# Mutating a nanobody against ATP synthase subunit epsilon

The target, F0F1 ATP synthase subunit epsilon from Omnitrophica bacterium: MEPFYELKVLTPKGAVYAGQVIHALVPAEDGFIGVLANHAPYVSSSSGGRFEVRERNDHLIKFRAGAGFFEVANNQATFFTQTWEPL

The starting nanobody, numbered sequentially along its chain: QVQLQESGGGLVQAGGSLRLSCAASGTTSSISVMGWYRQAPGKERELVAGIFRKGSTLYADSVKSRFTISRDNAKNTVYLQMNSLKPEDTAVYYCAAVTTRGNPEIYWGQGTQVTVSS

Predicted starting complex, target first:
């Protein structure tokens, strides 16, 4: 079983995603980063853009994210963003 | 379990300045990000500025160079210095706090009115 982490995405209107993921492509401050399980503690602002998640069941989901803030530590990731739209 | 209290809003002429404050209380050790959003009548609440506990910041393009967010972690308080105010900045300003431990949540203050007259 591939290692995974918990991802939660929040907007001003509340939680819009929660799931167990094996990879996320995150639009971080200096570009896109790939986030796998057991990633070192990391924080970044985001100006938004494409956000992709690969869930434990290998389902790939693509989103357009607004500006916000990303944090991962201890296999728990949170993205707080202005907007969150499926692509 | 987080309560937010805003202060510092009011009426100001265009070109003037205001300083908003937001004090957090409750389970504040779980807060990783605090910030300010604003909502003008008939519009969605929009990000103005945010700051991580570690100090890095994000600003909306419309307020860059005019607004400065800062944080006093000892007081669990964030500040928004608003300079060169424009009538377009008129809105209710809401403090927000994001927790990232356990069950991540967002908490809101009650809002403070900022009115910029021309």
């Amino acid at each position: 079983m591939e290692p995974f982490y918990e991802l939660k995405v929040l907007t001003p209107k509340g939680a819009v995603y929660a799931g167990q993921v094996i990879h996320a492509l995150v639009p971080a401050e200096d570009g896109f980063i790939g986030v796998l399980a057991n990633h070192a503690p990391y924080v970044s602002s985001s100006s938004g853009g494409r956000f992709e998640v690969r869930e434990r069941n290998d389902h790939l989901i693509k989103f357009r994210a607004g500006a916000g803030f990303f944090e991962v530590a201890n296999n728990q990731a949170t993205f707080f963003t202005q907007t969150w739209e499926p692509l | 379990q987080v309560q937010l209290q805003e202060s510092g809003g009011g009426l100001v002429q265009a070109g003037g300045s205001l300083r908003l404050s937001c004090a957090a209380s409750g389970t504040t050790s779980s807060i990783s990000v605090m910030g300010w959003y604003r909502q003008a009548p008939g519009k969605e609440r929009e990000l103005v500025a945010g700051i991580f506990r570690k100090g890095s910041t994000l600003y909306a393009d419309s307020v860059k160079s005019r607004f400065t967010i800062s944080r006093d972690n000892a007081k669990n308080t964030v500040y928004l210095q608003m300079n060169s105010l424009k009538p377009e900045d008129t809105a209710v300003y809401y403090c927000a706090a994001v927790t990232t431990r356990g069950n991540p949540e967002i908490y809101w203050g009650q809002g403070t009115q900022v009115t910029v007259s021309s």

All structures and effects described here were predicted by a model, not measured, and real binding may differ.

1. The first variant put glycine in place of Glu105, a CDR3 residue that only grazed the target's Lys8 and Leu10. The prediction: a far worse binder. The model found no convincing way to dock it. Such slight contacts don't explain the loss, though glycine may have loosened the loop. The starting design remained the parent.

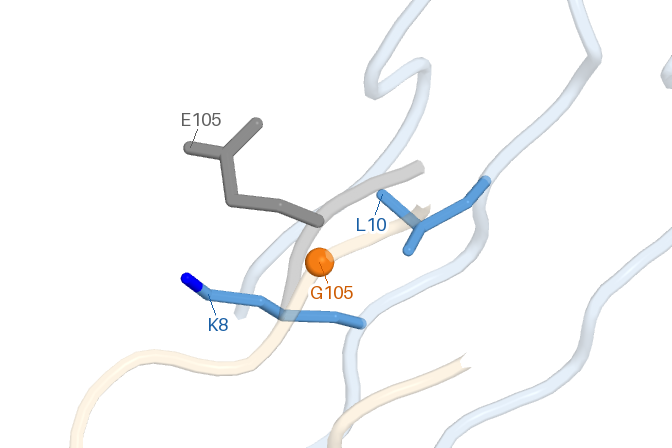
Glycine in place of Glu105 near target Lys8 and Leu10, with the old side chain gray, the new residue orange and the target's residues blue. In every panel, a dashed line is a polar contact in that particular model; a bond that most other predictions lack is treated as absent in the text.

2. Next came proline in place of Asn103, which hydrogen-bonded to the target's Lys8. According to the model, this sharply decreased binding, and no reliable complex emerged. Proline lacks a polar side chain and restricts the backbone, and either could have hurt.

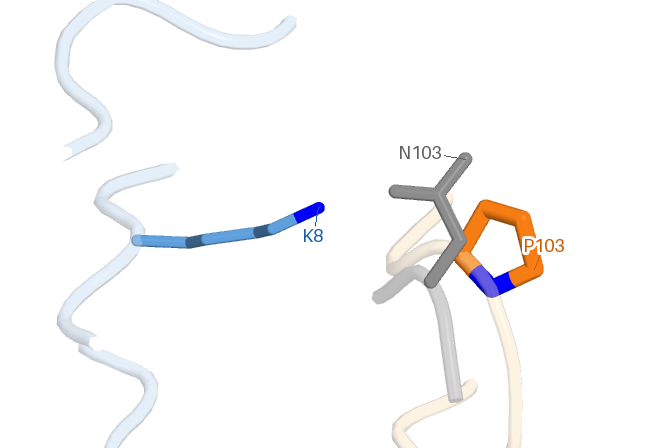
Proline in place of Asn103, beside target Lys8.

3. This variant combined lysine in place of Phe52 with isoleucine in place of Pro104. In CDR2, Phe52 lay against target Val43, Ser44 and Phe69, while Pro104 touched target Lys8 and Thr78 and made a backbone hydrogen bond to that lysine. Predicted binding was far weaker, with the nanobody's position uncertain. A charge on a greasy patch or a reshaped CDR3 could have been responsible.

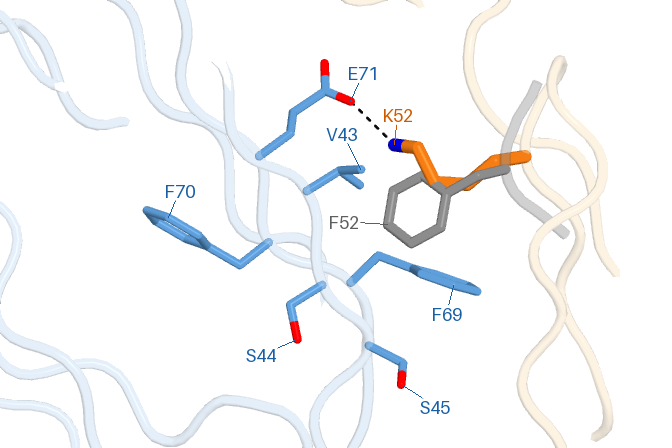
Lysine in place of Phe52, with target residues including Val43, Ser44 and Phe69.

4. In CDR1, asparagine went in place of Ser32, a hydrogen-bond partner of the target's Glu71. Introducing it was expected to lower binding. Asparagine still bonded to Glu71, so its extra bulk was a likelier problem than its polarity.

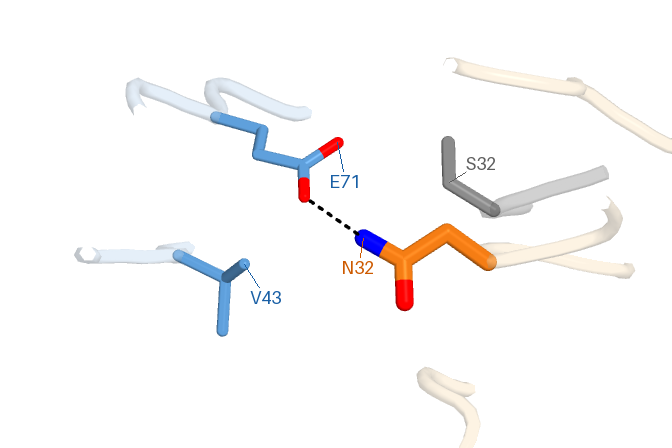
Asparagine in place of Ser32, near target Val43 and Glu71.

5. Tryptophan in place of Phe52 enlarged the ring resting on target Val43, Ser44 and Phe69. The modelled result: a worse binder. Tryptophan kept Val43 and Phe69 but lost Ser44, and the backbone hydrogen bond between binder Arg45 and target Gln82 disappeared. The larger ring may have nudged the nanobody out of position.

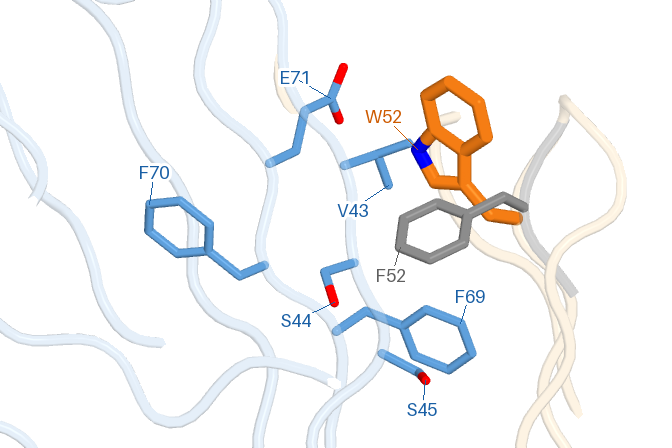
Tryptophan in place of Phe52, with target Val43 to Ser45 and Phe69 to Glu71.

6. Asparagine was tried in place of Ile106, which leaned on the target's Phe80. The model indicated a large decrease in binding and could not settle on a complex. A polar amide was probably a poor substitute for hydrocarbon against that aromatic ring.

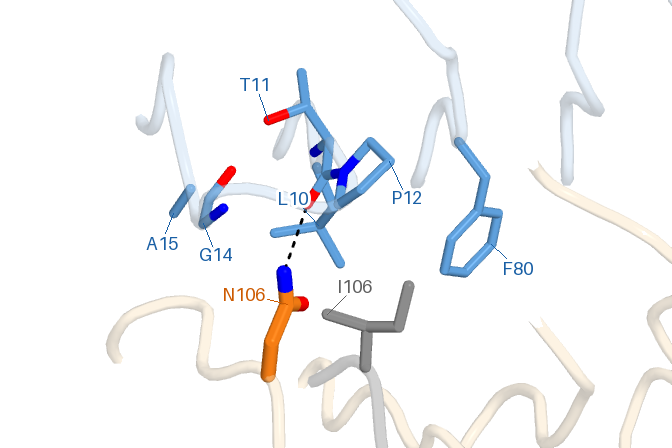
Asparagine in place of Ile106, with target residues including Leu10, Pro12 and Phe80.

7. Isoleucine in place of Val33 added one carbon to a CDR1 side chain touching the target's Phe69. Computed binding was stronger. The partner was still Phe69, suggesting that isoleucine simply filled the space beside the ring better. This variant became the parent.

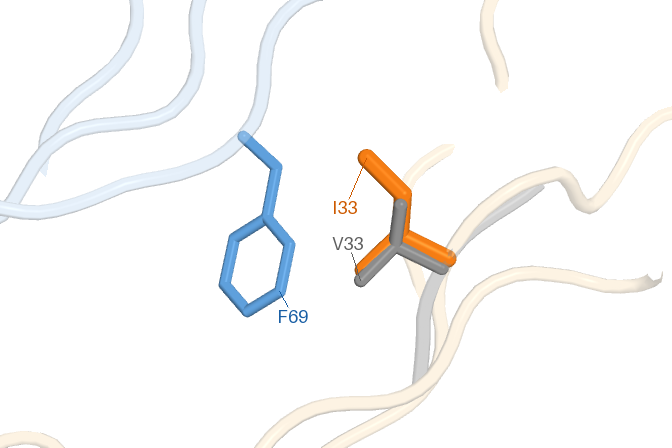
Isoleucine in place of Val33, beside target Phe69.

8. Methionine went in place of Glu105, at the fringe of target Lys8 and Leu10. The mutation was predicted to lower binding. Methionine brushed only Leu10, and the binder's neighboring Pro104 lost contact with target Gln76. Position 105 may have mattered through its influence on the loop.

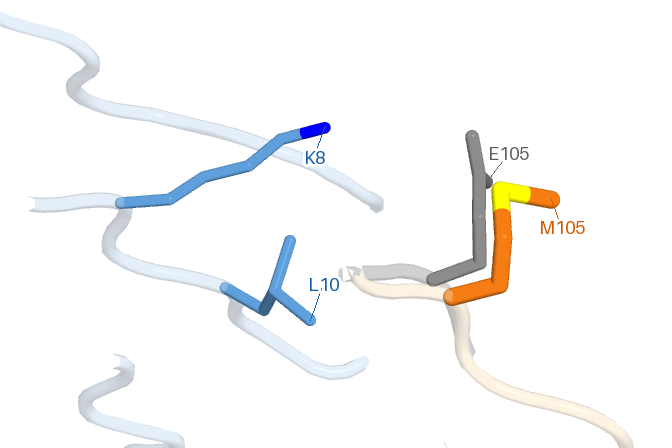
Methionine in place of Glu105, near target Lys8 and Leu10.

9. Valine in place of Thr100 swapped a hydroxyl for a methyl. The threonine had hydrogen-bonded to target Glu71 and nestled against both it and Thr78. The prediction: a much worse binder. Valine scarcely reached target Glu71, Gln76 and Thr78. Since the two side chains are so similar in shape, the missing hydrogen bond was the likely cause.

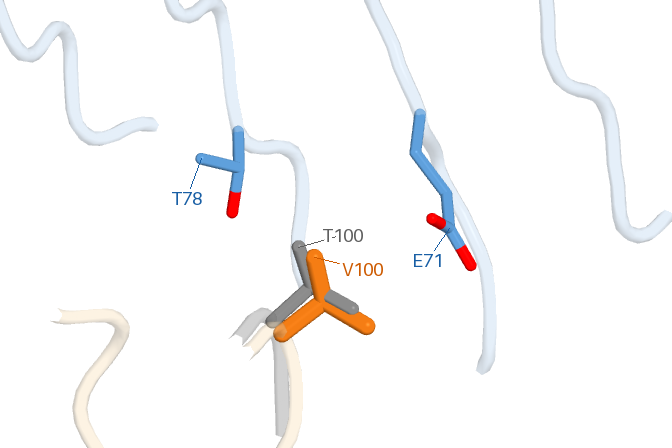
Valine in place of Thr100, with target Glu71 and Thr78.

10. Two mutations came together: asparagine in place of Phe52, which covered target Val43, Ser44 and Phe69, and isoleucine in place of Val98, which met target Phe80. According to the model, the pair increased binding. Asn52 retained Val43 and Phe69, Ile98 stayed on Phe80, and binder Arg53 gained a salt bridge to target Glu71. In the framework, Arg45 and Leu47 lost their backbone hydrogen bonds to target Gln82, which instead bonded to binder Tyr37 and rested against Leu47. The smaller residue 52 may have let CDR2 settle, or the larger residue 98 may have fitted better, but neither was tested alone. Both were carried forward.

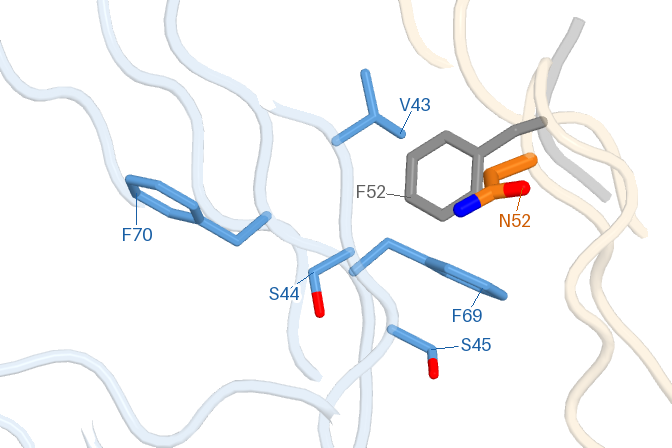
Asparagine in place of Phe52, with target residues including Val43, Ser44 and Phe69.

11. The next variant had methionine in place of Ile51 and valine in place of Ser56. Both old residues skimmed target Phe69, and the serine also lay near target Glu29 and Ser45. Modelled binding was weaker. Those contacts stayed marginal, and binder Leu58 even gained one with target Gly68, so the contacts offered no explanation.

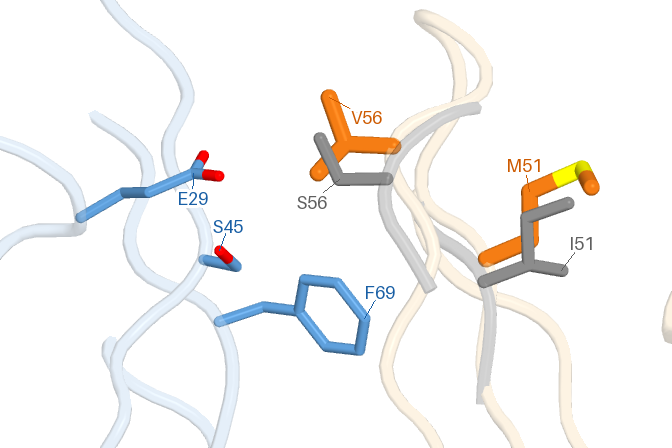
Valine in place of Ser56 and methionine in place of Ile51, near target Glu29, Ser45 and Phe69.

12. Lysine in place of Ser32, which bonded to target Glu71, was paired with proline in place of Ile51, which grazed target Phe69. Introducing both was expected to lower binding steeply. No dependable pose was found. Proline may have disrupted the strand leading into CDR2, or lysine may have been too large.

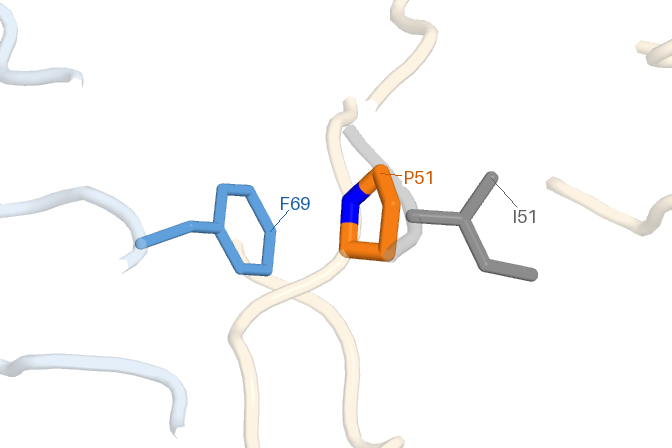
Proline in place of Ile51 near target Phe69, with the variant laid onto the parent's pose.

13. Glycine in place of Ser32 removed the side chain that hydrogen-bonded to target Glu71. The computed outcome: a better binder. Glycine itself hardly touched Glu71, but binder Arg53 now lay closely against that glutamate, its salt-bridge partner. Room for the arginine was apparently worth more than serine's bond. This became the new parent.

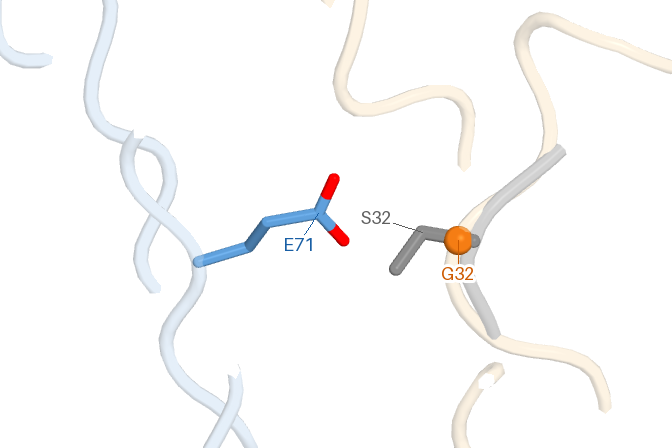
Glycine in place of Ser32, beside target Glu71.

14. Valine went in place of Asn52, which contacted target Val43 and Phe69, along with histidine in place of Ser56, on the edge of target Glu29, Ser45 and Phe69. In the model, binding decreased. Valine kept both contacts and histidine stayed peripheral. Although binder Tyr37 and Leu58 gained contacts, Ile33 came away from target Phe80, and Arg53 no longer pressed on target Val43 and Glu71. Those losses plausibly outweighed the gains.

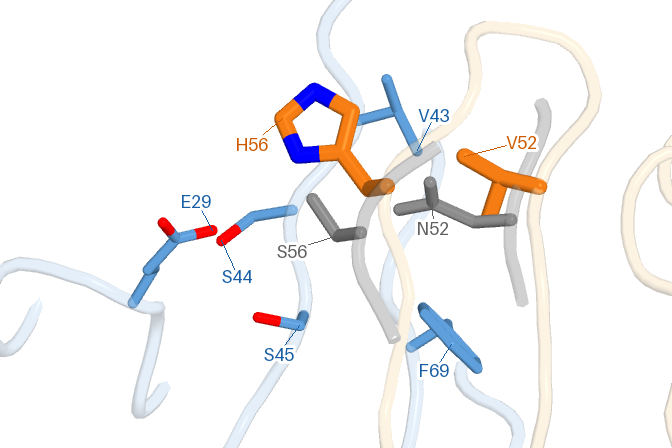
Valine in place of Asn52 and histidine in place of Ser56, with target residues including Glu29, Val43 and Phe69.

15. Isoleucine in place of Leu58 moved the branch point of a side chain lying on target Ala67 and Phe69. Predicted binding was about the same. Isoleucine held only Phe69, and binder Pro104 slipped off target Gln76. Covering the aromatic ring may have been enough. The parent kept its leucine.

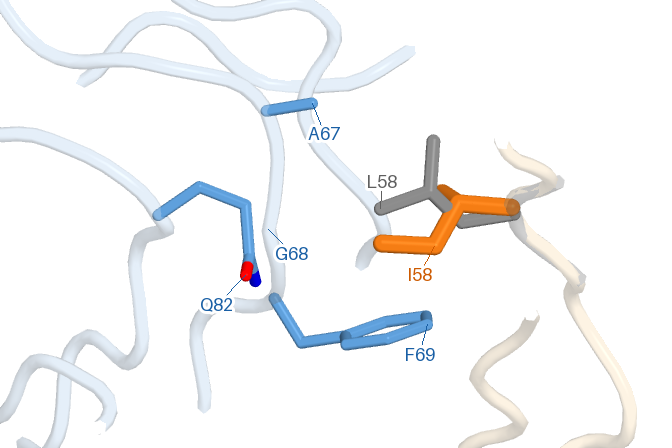
Isoleucine in place of Leu58, with target Ala67, Gly68, Phe69 and Gln82.

16. This variant put aspartate in place of Ser56, loosely adjoining target Glu29, Ser45 and Phe69, and glycine in place of Glu105, which now grazed only target Leu10. Together they were expected to leave binding roughly intact. Aspartate touched Ser45 and hydrogen-bonded to its backbone but sat near the like charge of Glu29, while binder Thr100 gained a backbone hydrogen bond to target Thr78. Gly105, so costly in the first variant, still skimmed Leu10. Either aspartate compensated or the improved parent tolerated it better. Neither mutation was kept.

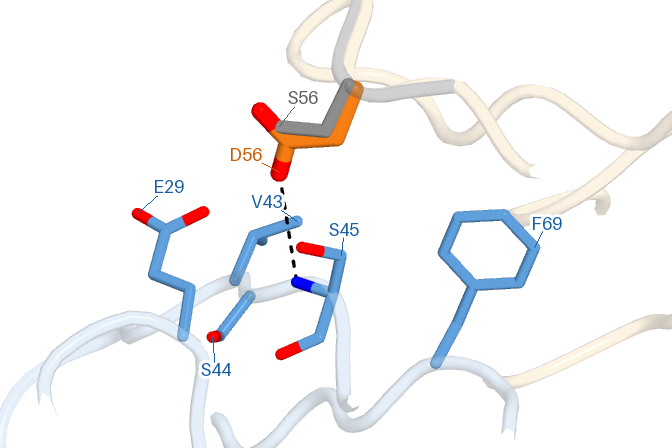
Aspartate in place of Ser56, with target residues including Glu29, Ser45 and Phe69.

17. Alanine was tried in place of Gly102, which made a backbone hydrogen bond to target Gln76. The prediction: essentially no change in binding. Alanine only brushed Gln76, and binder Asn103 lost its bond to target Lys8. Perhaps in compensation, binder Tyr37 met target Phe80 and binder Thr100 formed a backbone hydrogen bond with target Thr78. The parent was unchanged.

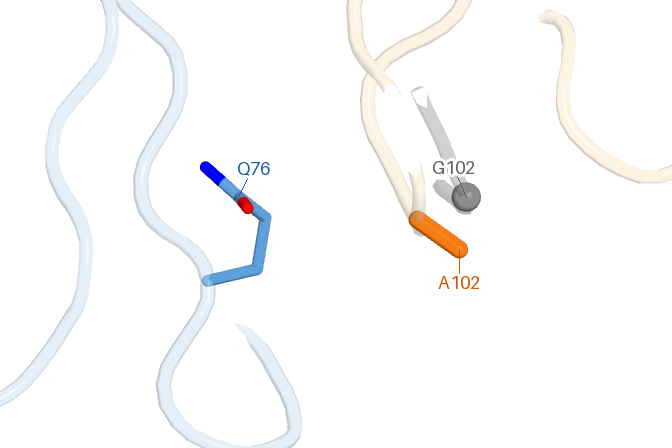
Alanine in place of Gly102, beside target Gln76.

18. Histidine in place of Gly32 added a ring at a position that barely reached target Glu71. According to the model, binding decreased greatly. Histidine settled against target Val43 and Glu71, while binder Arg53 lost its contacts with both, including the salt bridge. The ring seemed to have taken the arginine's space.

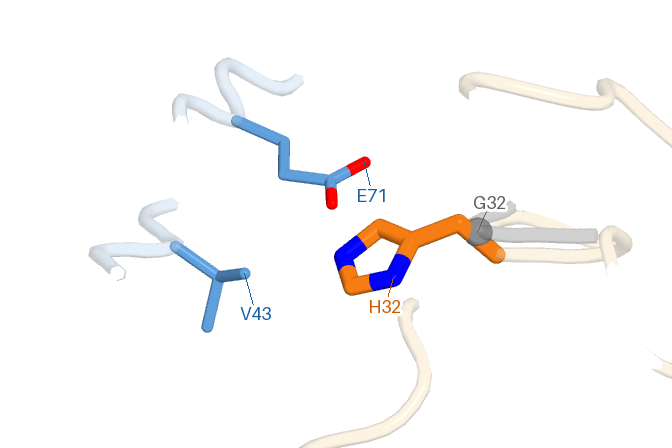
Histidine in place of Gly32, with target Val43 and Glu71.

The best design was variant 13, predicted to bind far better than the start and modelled with a confident interface. It carried glycine in place of Ser32, isoleucine in place of Val33, asparagine in place of Phe52 and isoleucine in place of Val98.

Its sequence: QVQLQESGGGLVQAGGSLRLSCAASGTTSSIGIMGWYRQAPGKERELVAGINRKGSTLYADSVKSRFTISRDNAKNTVYLQMNSLKPEDTAVYYCAAITTRGNPEIYWGQGTQVTVSS

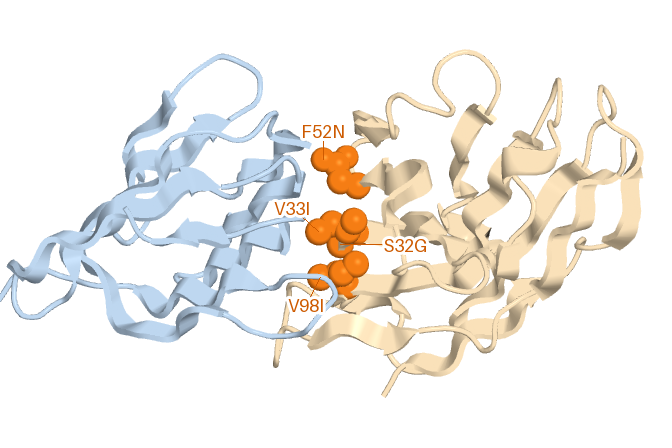
The final complex, with the target pale blue, the binder pale orange and side chains that differ from the start as orange spheres.

The predictions favored hydrophobic cover for the target's Phe69 and Phe80, supplied by the binder's Ile33, Leu58, Ile98 and Ile106, with framework Tyr37 and Trp108 against target Pro12. More bulk was not always better: at binder position 52, tryptophan lost ground, whereas asparagine did well when introduced with Ile98.

They also favored polar partners for the target's Glu71: a hydroxyl at binder position 100 and salt bridges from Arg53 and Arg101, with glycine at 32 apparently leaving room. Binder Lys54 paired with target Glu29, and the CDR3 stretch of Gly102, Asn103 and Pro104 hydrogen-bonded to target Gln76 and Lys8.

By these predictions, the things to avoid were larger side chains at binder position 32, loss of the hydroxyl at 100, proline at 103 and a polar residue at 106. Even the binder's Glu105, which hardly touched the target, was best left alone, since both single mutations there weakened predicted binding.